The target is a Fic/DOC family protein from the Terrabacteria group.

Target sequence: MPENVTTDMARLIKKYHSLPLISFEDILDFHVQFERIHPFQDGNGRVGRLIMFKECLKHNHVPFIISDDMKYFYYRGLSKWGDQNDFLLDTCLSAQDRFKNYLEYFRIEY

Starting nanobody: QVQLVESGGGLVQAGGSLRLSCAASGSLPSTAISGWYRQAPGKQRELVAAILSRAGVDYADSVKGRFTLSRDNAKNTVYLQMNSLKPEDTAVYYCNVIDIRTYWGQGTQVTVSS

Every structure and binding effect described here was predicted by computer rather than measured.

The first step, T31F/A55R/T102D, made predicted binding far weaker. In the starting nanobody, Thr31 in CDR1 hydrogen-bonded to the target's Ser94 and Asp97, Ala55 in CDR2 lay against its Asp86 and Phe87, and Thr102 in CDR3 hydrogen-bonded to its Asp69. The variant could not be placed reliably on the target. Two much larger side chains may have crowded the interface, though no single mutation could be blamed.

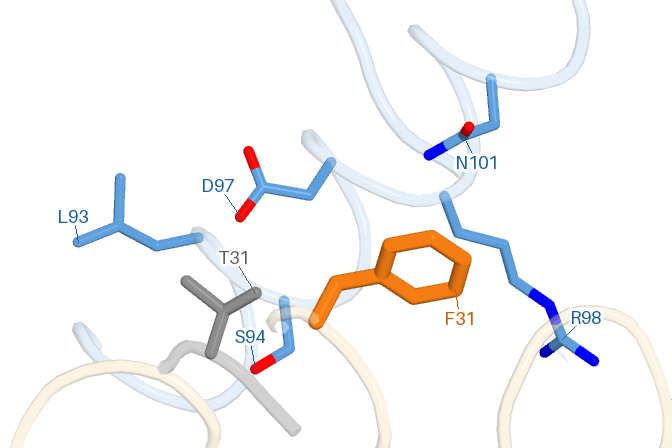
T31F, with the old side chain in gray, the new one in orange, and target residues including Leu93, Ser94 and Asp97 in blue. Dashes in these pictures mark polar contacts in a single prediction; the text goes by what most predictions agree on, which may be fewer bonds.

I33M, in CDR1, ranked far worse than the starting design. The binder's Ile33 had rested against the target's Phe73 and Ser94, and with methionine no dependable binding arrangement emerged. Both side chains are hydrophobic, so the compact, branched shape of isoleucine probably mattered.

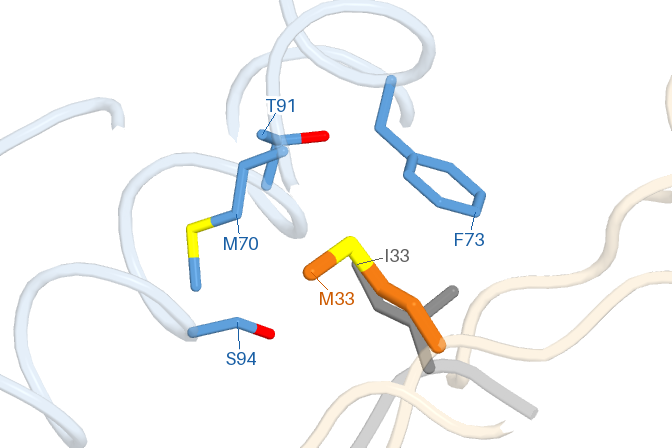
I33M among the target's Met70, Phe73, Thr91 and Ser94.

With D58S/Y59W/I100S, predicted affinity stayed about the same, and the starting design was retained. In CDR2, Ser58 replaced a salt bridge to the target's Arg76 with a hydrogen bond, while position 59 only grazed the target before and after. In CDR3, Ser100 kept the backbone hydrogen bond to target Arg98 and the contact with target Asn101. Neither the salt bridge nor the isoleucine seemed essential.

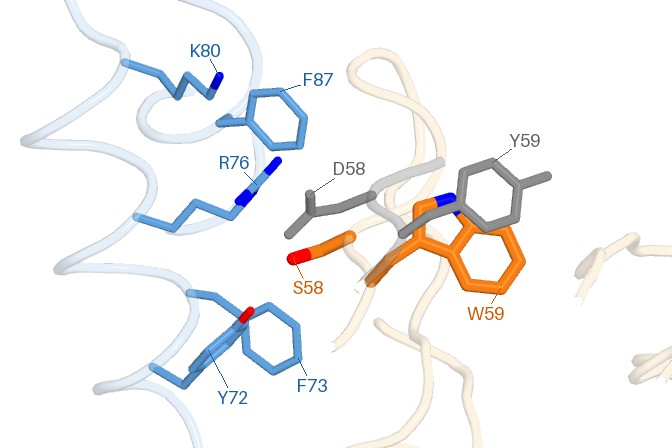
D58S and Y59W near the target's Tyr72, Arg76 and Phe87.

T102E also ranked level with the start. The binder's threonine had hydrogen-bonded to the target's Asp69, and glutamate stayed against that residue but lost the bond and brought two negative charges together. That this had no clear cost suggested a forgiving position.

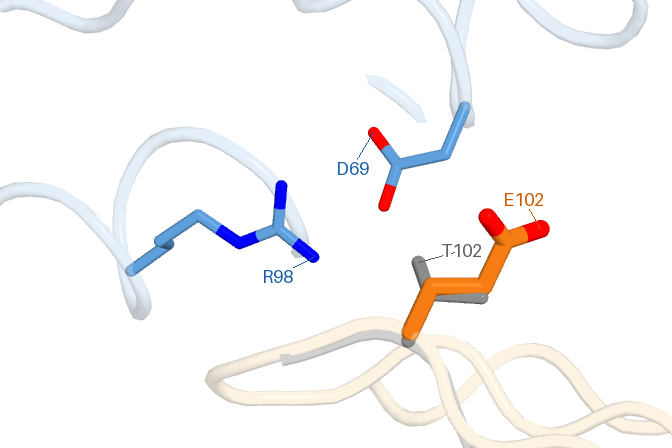
T102E with the target's Asp69 and Arg98.

Next came L52F/D58M/I100V, which was a better predicted binder and became the best design so far. In CDR2, Leu52 had touched the target's Phe87 and Asp90, and phenylalanine reached its Phe73 as well. The binder's Met58 gave up the salt bridge but still lay against target Arg76 and Phe87, and added Tyr72 and Phe73. Val100 kept the contacts of the isoleucine it replaced.

A phenyl ring and a flexible, nonpolar methionine both suit an aromatic surface, so fuller coverage of this patch was a plausible source of the gain. The three mutations came together, however, and their shares could not be separated.

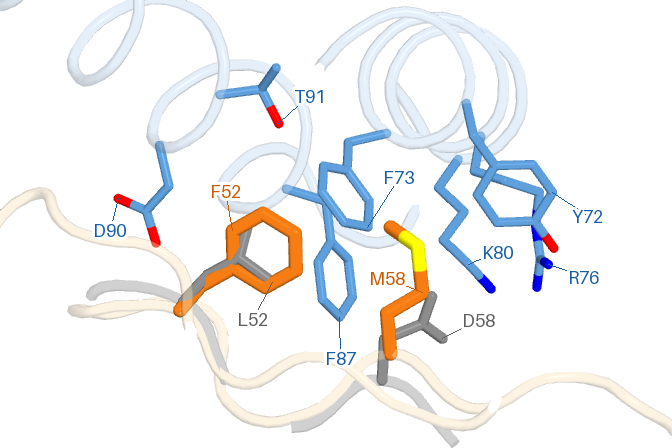
D58M and L52F with target residues including Tyr72, Phe73, Arg76 and Phe87.

Adding R101Y to this new design left predicted binding essentially unchanged, and it was not kept. Whether arginine or tyrosine, this CDR3 residue only brushed the target's Arg98, so there was probably little to gain or lose.

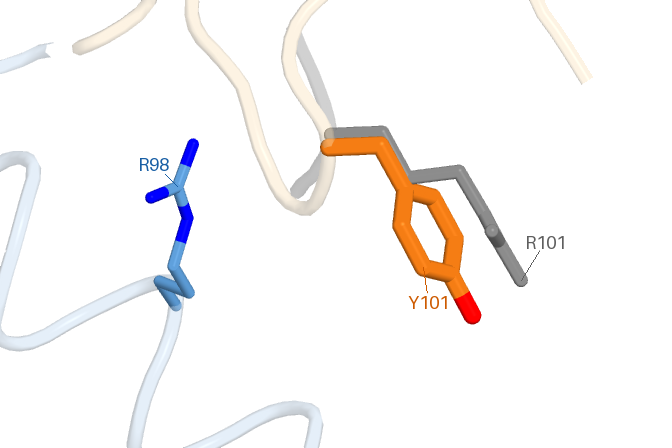
R101Y beside the target's Arg98.

Predicted affinity decreased with I33L. Leucine touched the same target residues as isoleucine, Phe73 and Ser94, so the contacts alone did not explain the drop. The two side chains differ only in where they branch, and together with the methionine result this pointed to a site sensitive to shape.

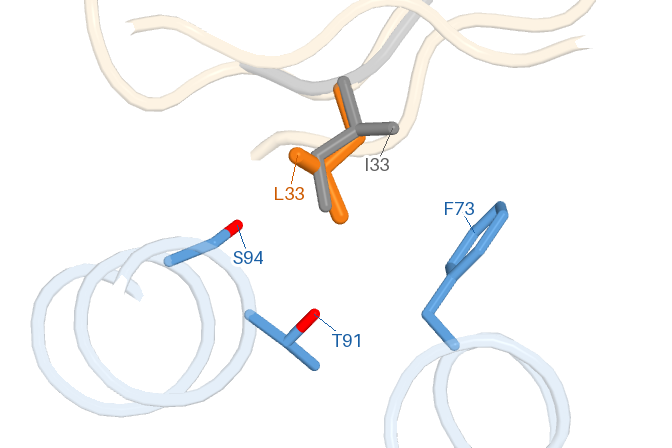
I33L with the target's Phe73, Thr91 and Ser94.

T102A was neither superior nor inferior by the score, and the threonine stayed. Alanine lost the hydrogen bond to the target's Asp69 while remaining in contact with it. As with glutamate earlier, that bond appeared dispensable.

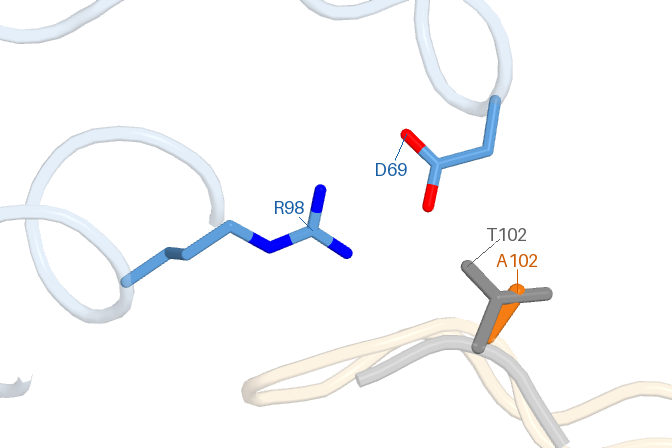
T102A near the target's Asp69 and Arg98.

G56D, in CDR2, produced a far poorer predicted binder. The glycine had made no consistent contact, but aspartate put a negative charge close to the target's Asp86 and Asp90. Elsewhere, the binder's Thr31 lost its hydrogen bond to target Asp97, and its Phe52 came away from target Phe87. Charge repulsion was a likely cause, although the loop may also have needed the backbone freedom of glycine.

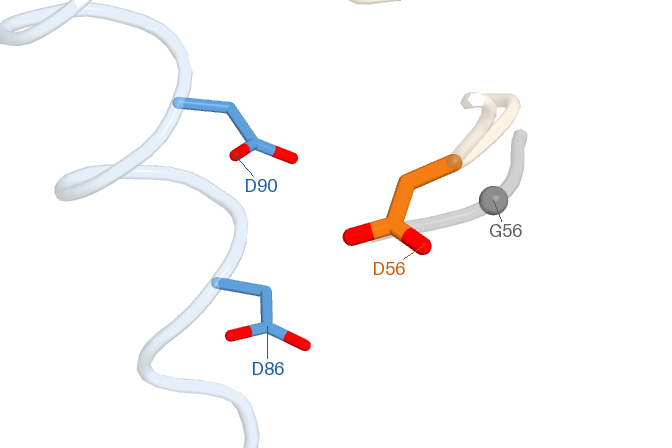
G56D with the target's Asp86 and Asp90.

After T31V, the design ranked about the same, and the mutation was not carried forward. Valine resembles threonine in shape but has no hydroxyl, and it lost the contacts with the target's Ser94 and Asp97. Its CDR1 neighbors may have compensated: Ser30 gained a hydrogen bond to target Asn101, and the backbone of Ala32 gained one to target Ser94.

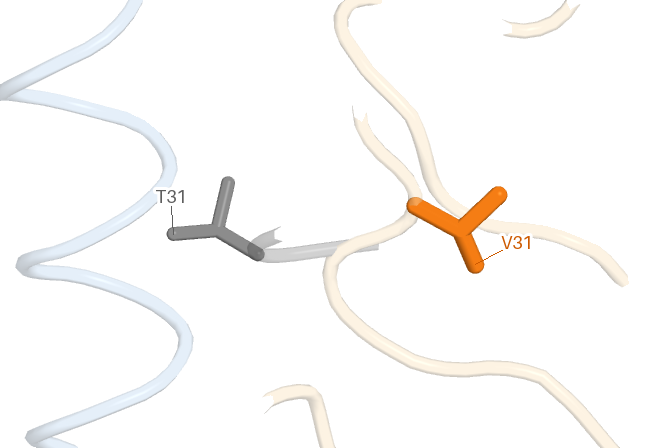
T31V, with the old binder laid onto the new pose and no target residue near enough to draw.

Predicted binding was far weaker with F52I/M58D/I98F. The binder's Phe52 and Met58 had covered the aromatic patch, while its Ile98, in CDR3, sat against the target's Asp69, Met70 and Phe73. No trustworthy model of the new complex was obtained. All three original residues had touched target Phe73, so changing them together may have undone the fit around that ring.

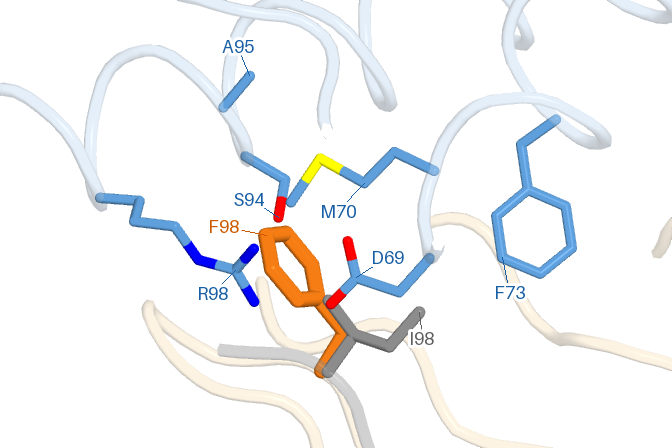
I98F, with the variant laid onto the earlier design's pose, near target residues including Asp69, Met70 and Phe73.

F52Y/I98L/V100L was inferior by the score to the best design so far. Each new side chain kept its predecessor's partners, but the binder's Met58 lost contact with target Phe73 and Phe87, and its Ile33 with target Ser94. An added hydroxyl or altered branching may have nudged these residues out of place. Even conservative mutations can loosen packing elsewhere.

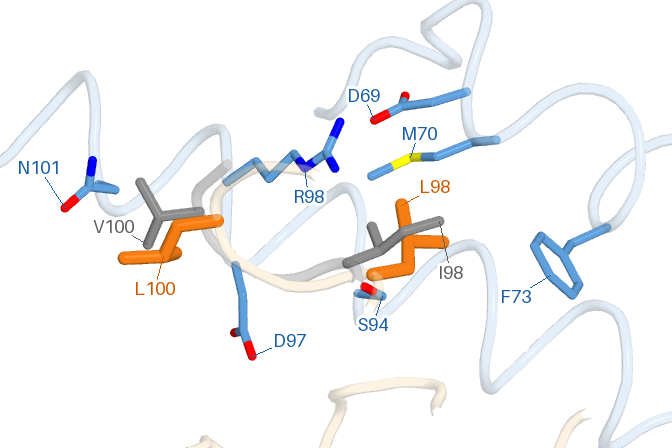
I98L and V100L with target residues including Met70, Phe73, Arg98 and Asn101.

The step I33N/A55Y/R101E ranked far worse. It yielded no reliable pose, leaving only the old contacts to reason from. Asparagine put a polar group where the binder's Ile33 had met target Phe73, and tyrosine added bulk where its Ala55 had fitted against target Asp86 and Phe87. Either seemed a likelier cause than replacing the binder's peripheral Arg101, but none of these mutations was tested alone.

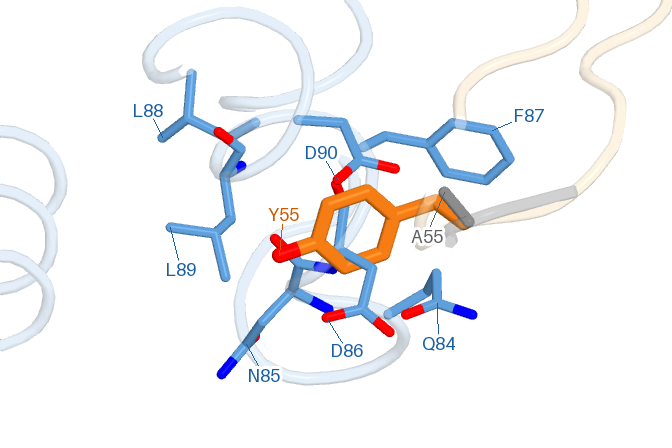
A55Y, with the variant laid onto the earlier design's pose, near target residues including Asp86, Phe87 and Asp90.

With P29S, predicted affinity increased, making this the best design so far and the base for what followed. Pro29 in CDR1 had no persistent contact, and serine only skimmed the target's Asp97. Over in CDR3, Thr102 gained a hydrogen bond to target Arg98. The direct contact hardly explained the gain, but removing proline's backbone constraint may have let the loop settle more comfortably.

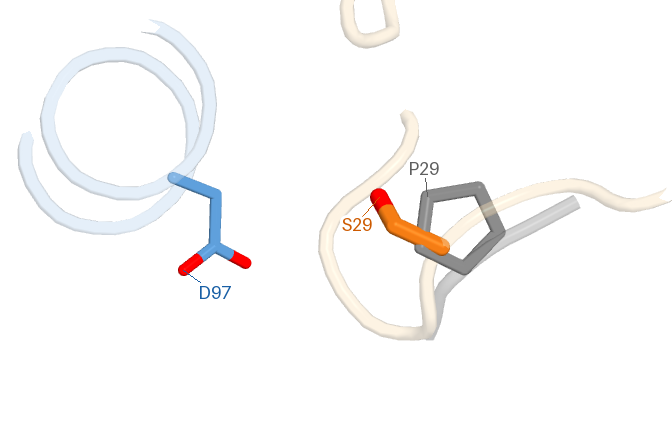
P29S beside the target's Asp97.

V57I/D99E/V100I weakened predicted binding. Binder position 57 remained at the fringe of target Phe87, and positions 99 and 100 kept their backbone hydrogen bonds to target Arg98. The binder's Ile33 lost its contact with target Ser94, but the mutated sites themselves offered no clear explanation.

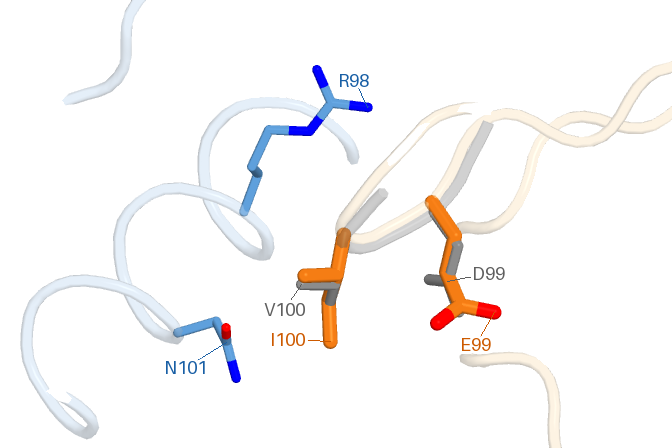
V100I and D99E with the target's Arg98 and Asn101.

A large decrease in predicted affinity followed F52L/I98R/D99E. The nanobody shifted on the target, and its residue 52 left target Phe87 and Asp90 for Met70 and Ser94, while still touching Phe73. Arginine at binder position 98 met only target Asp69, losing isoleucine's contacts with Met70 and Phe73. The binder's Glu99 formed a salt bridge with the target's Arg98, but this apparently could not make up for the disrupted hydrophobic packing.

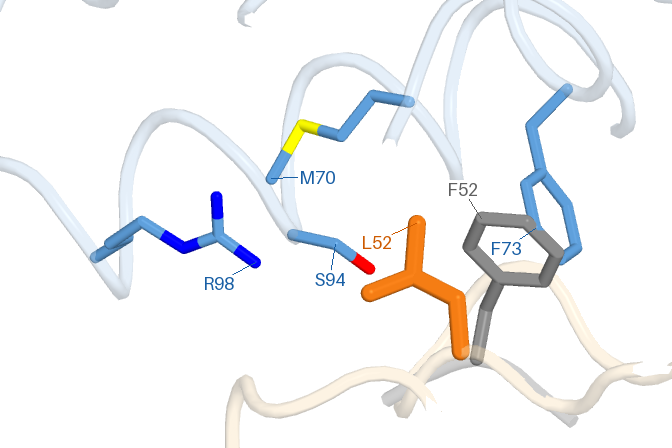
F52L, with the old binder laid onto the new pose, among the target's Met70, Phe73, Ser94 and Arg98.

T31S/I98D/T102D was a much poorer predicted binder than the best design so far. Aspartate at binder position 98 replaced hydrophobic contacts with a negative charge near the target's Asp69. The nanobody moved: its Ser31 no longer reached target Ser94, its Asp102 had no stable partner, and its Ile33 and framework Leu47 both left target Phe73. Since positions 31 and 102 had tolerated other mutations, I98D was the main suspect, though it was not isolated.

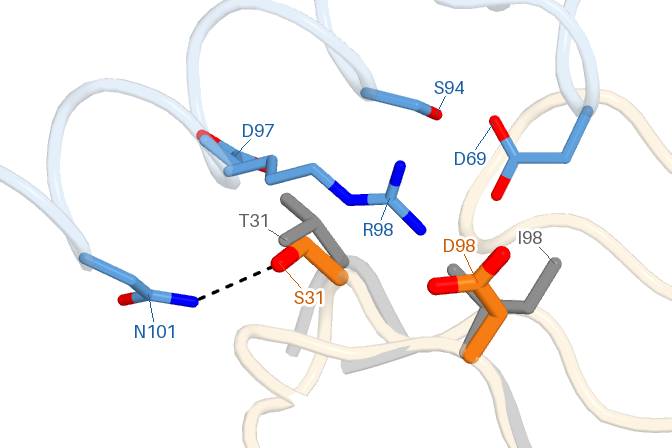
T31S and I98D, with the old binder laid onto the new pose, near target residues including Asp69, Asp97 and Arg98.

S53A made no appreciable difference to predicted binding and was not adopted. Ser53 in CDR2 had hydrogen-bonded to the target's Asp90, which alanine scarcely reached. The backbones of the binder's Arg54 and Ala55 also bonded to that aspartate in the parent design, perhaps making the hydroxyl redundant.

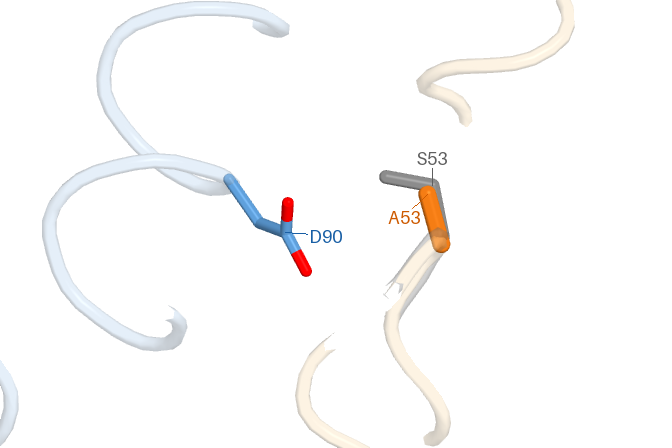
S53A beside the target's Asp90.

The best design overall carried P29S/L52F/D58M/I100V. It ranked far better than the starting nanobody, and its interface was predicted with confidence.

Final nanobody: QVQLVESGGGLVQAGGSLRLSCAASGSLSSTAISGWYRQAPGKQRELVAAIFSRAGVMYADSVKGRFTLSRDNAKNTVYLQMNSLKPEDTAVYYCNVIDVRTYWGQGTQVTVSS

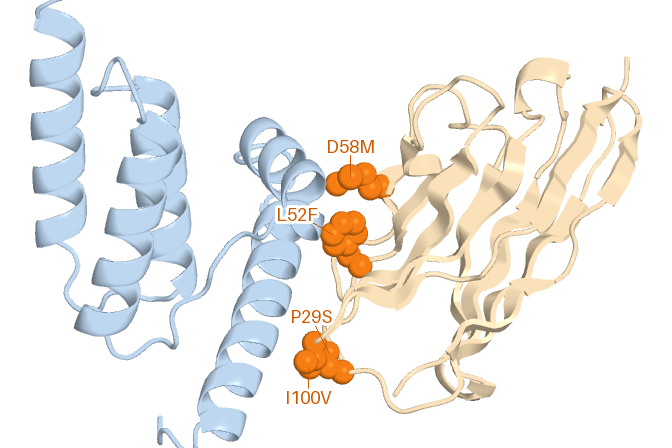
The whole final complex, with the target in pale blue, the binder in pale orange and the side chains of P29S/L52F/D58M/I100V as orange spheres.

For this target, the predictions favored well-fitted hydrophobic side chains around its Phe73 and the nearby Met70, Tyr72 and Phe87. On the binder, that meant isoleucine at 33 and 98, phenylalanine at 52 and methionine at 58, supported by Leu47 and Ala50. The evidence was most direct at 33, where even leucine and methionine fell short, whereas 52, 58 and 98 were only ever changed in combinations.

Around that core, the favored design used backbone hydrogen bonds from binder position 31 to target Ser94, from 54 and 55 to target Asp90, and from 99 and 100 to target Arg98. Serine was preferred to proline at binder position 29, while 31, 53, 101 and 102 each tolerated the single mutations tried. The predictions argued against aspartate in place of the binder's Gly56, next to the target's Asp86 and Asp90, and, less directly, against bulk at binder position 55 or a charge of either sign at binder position 98.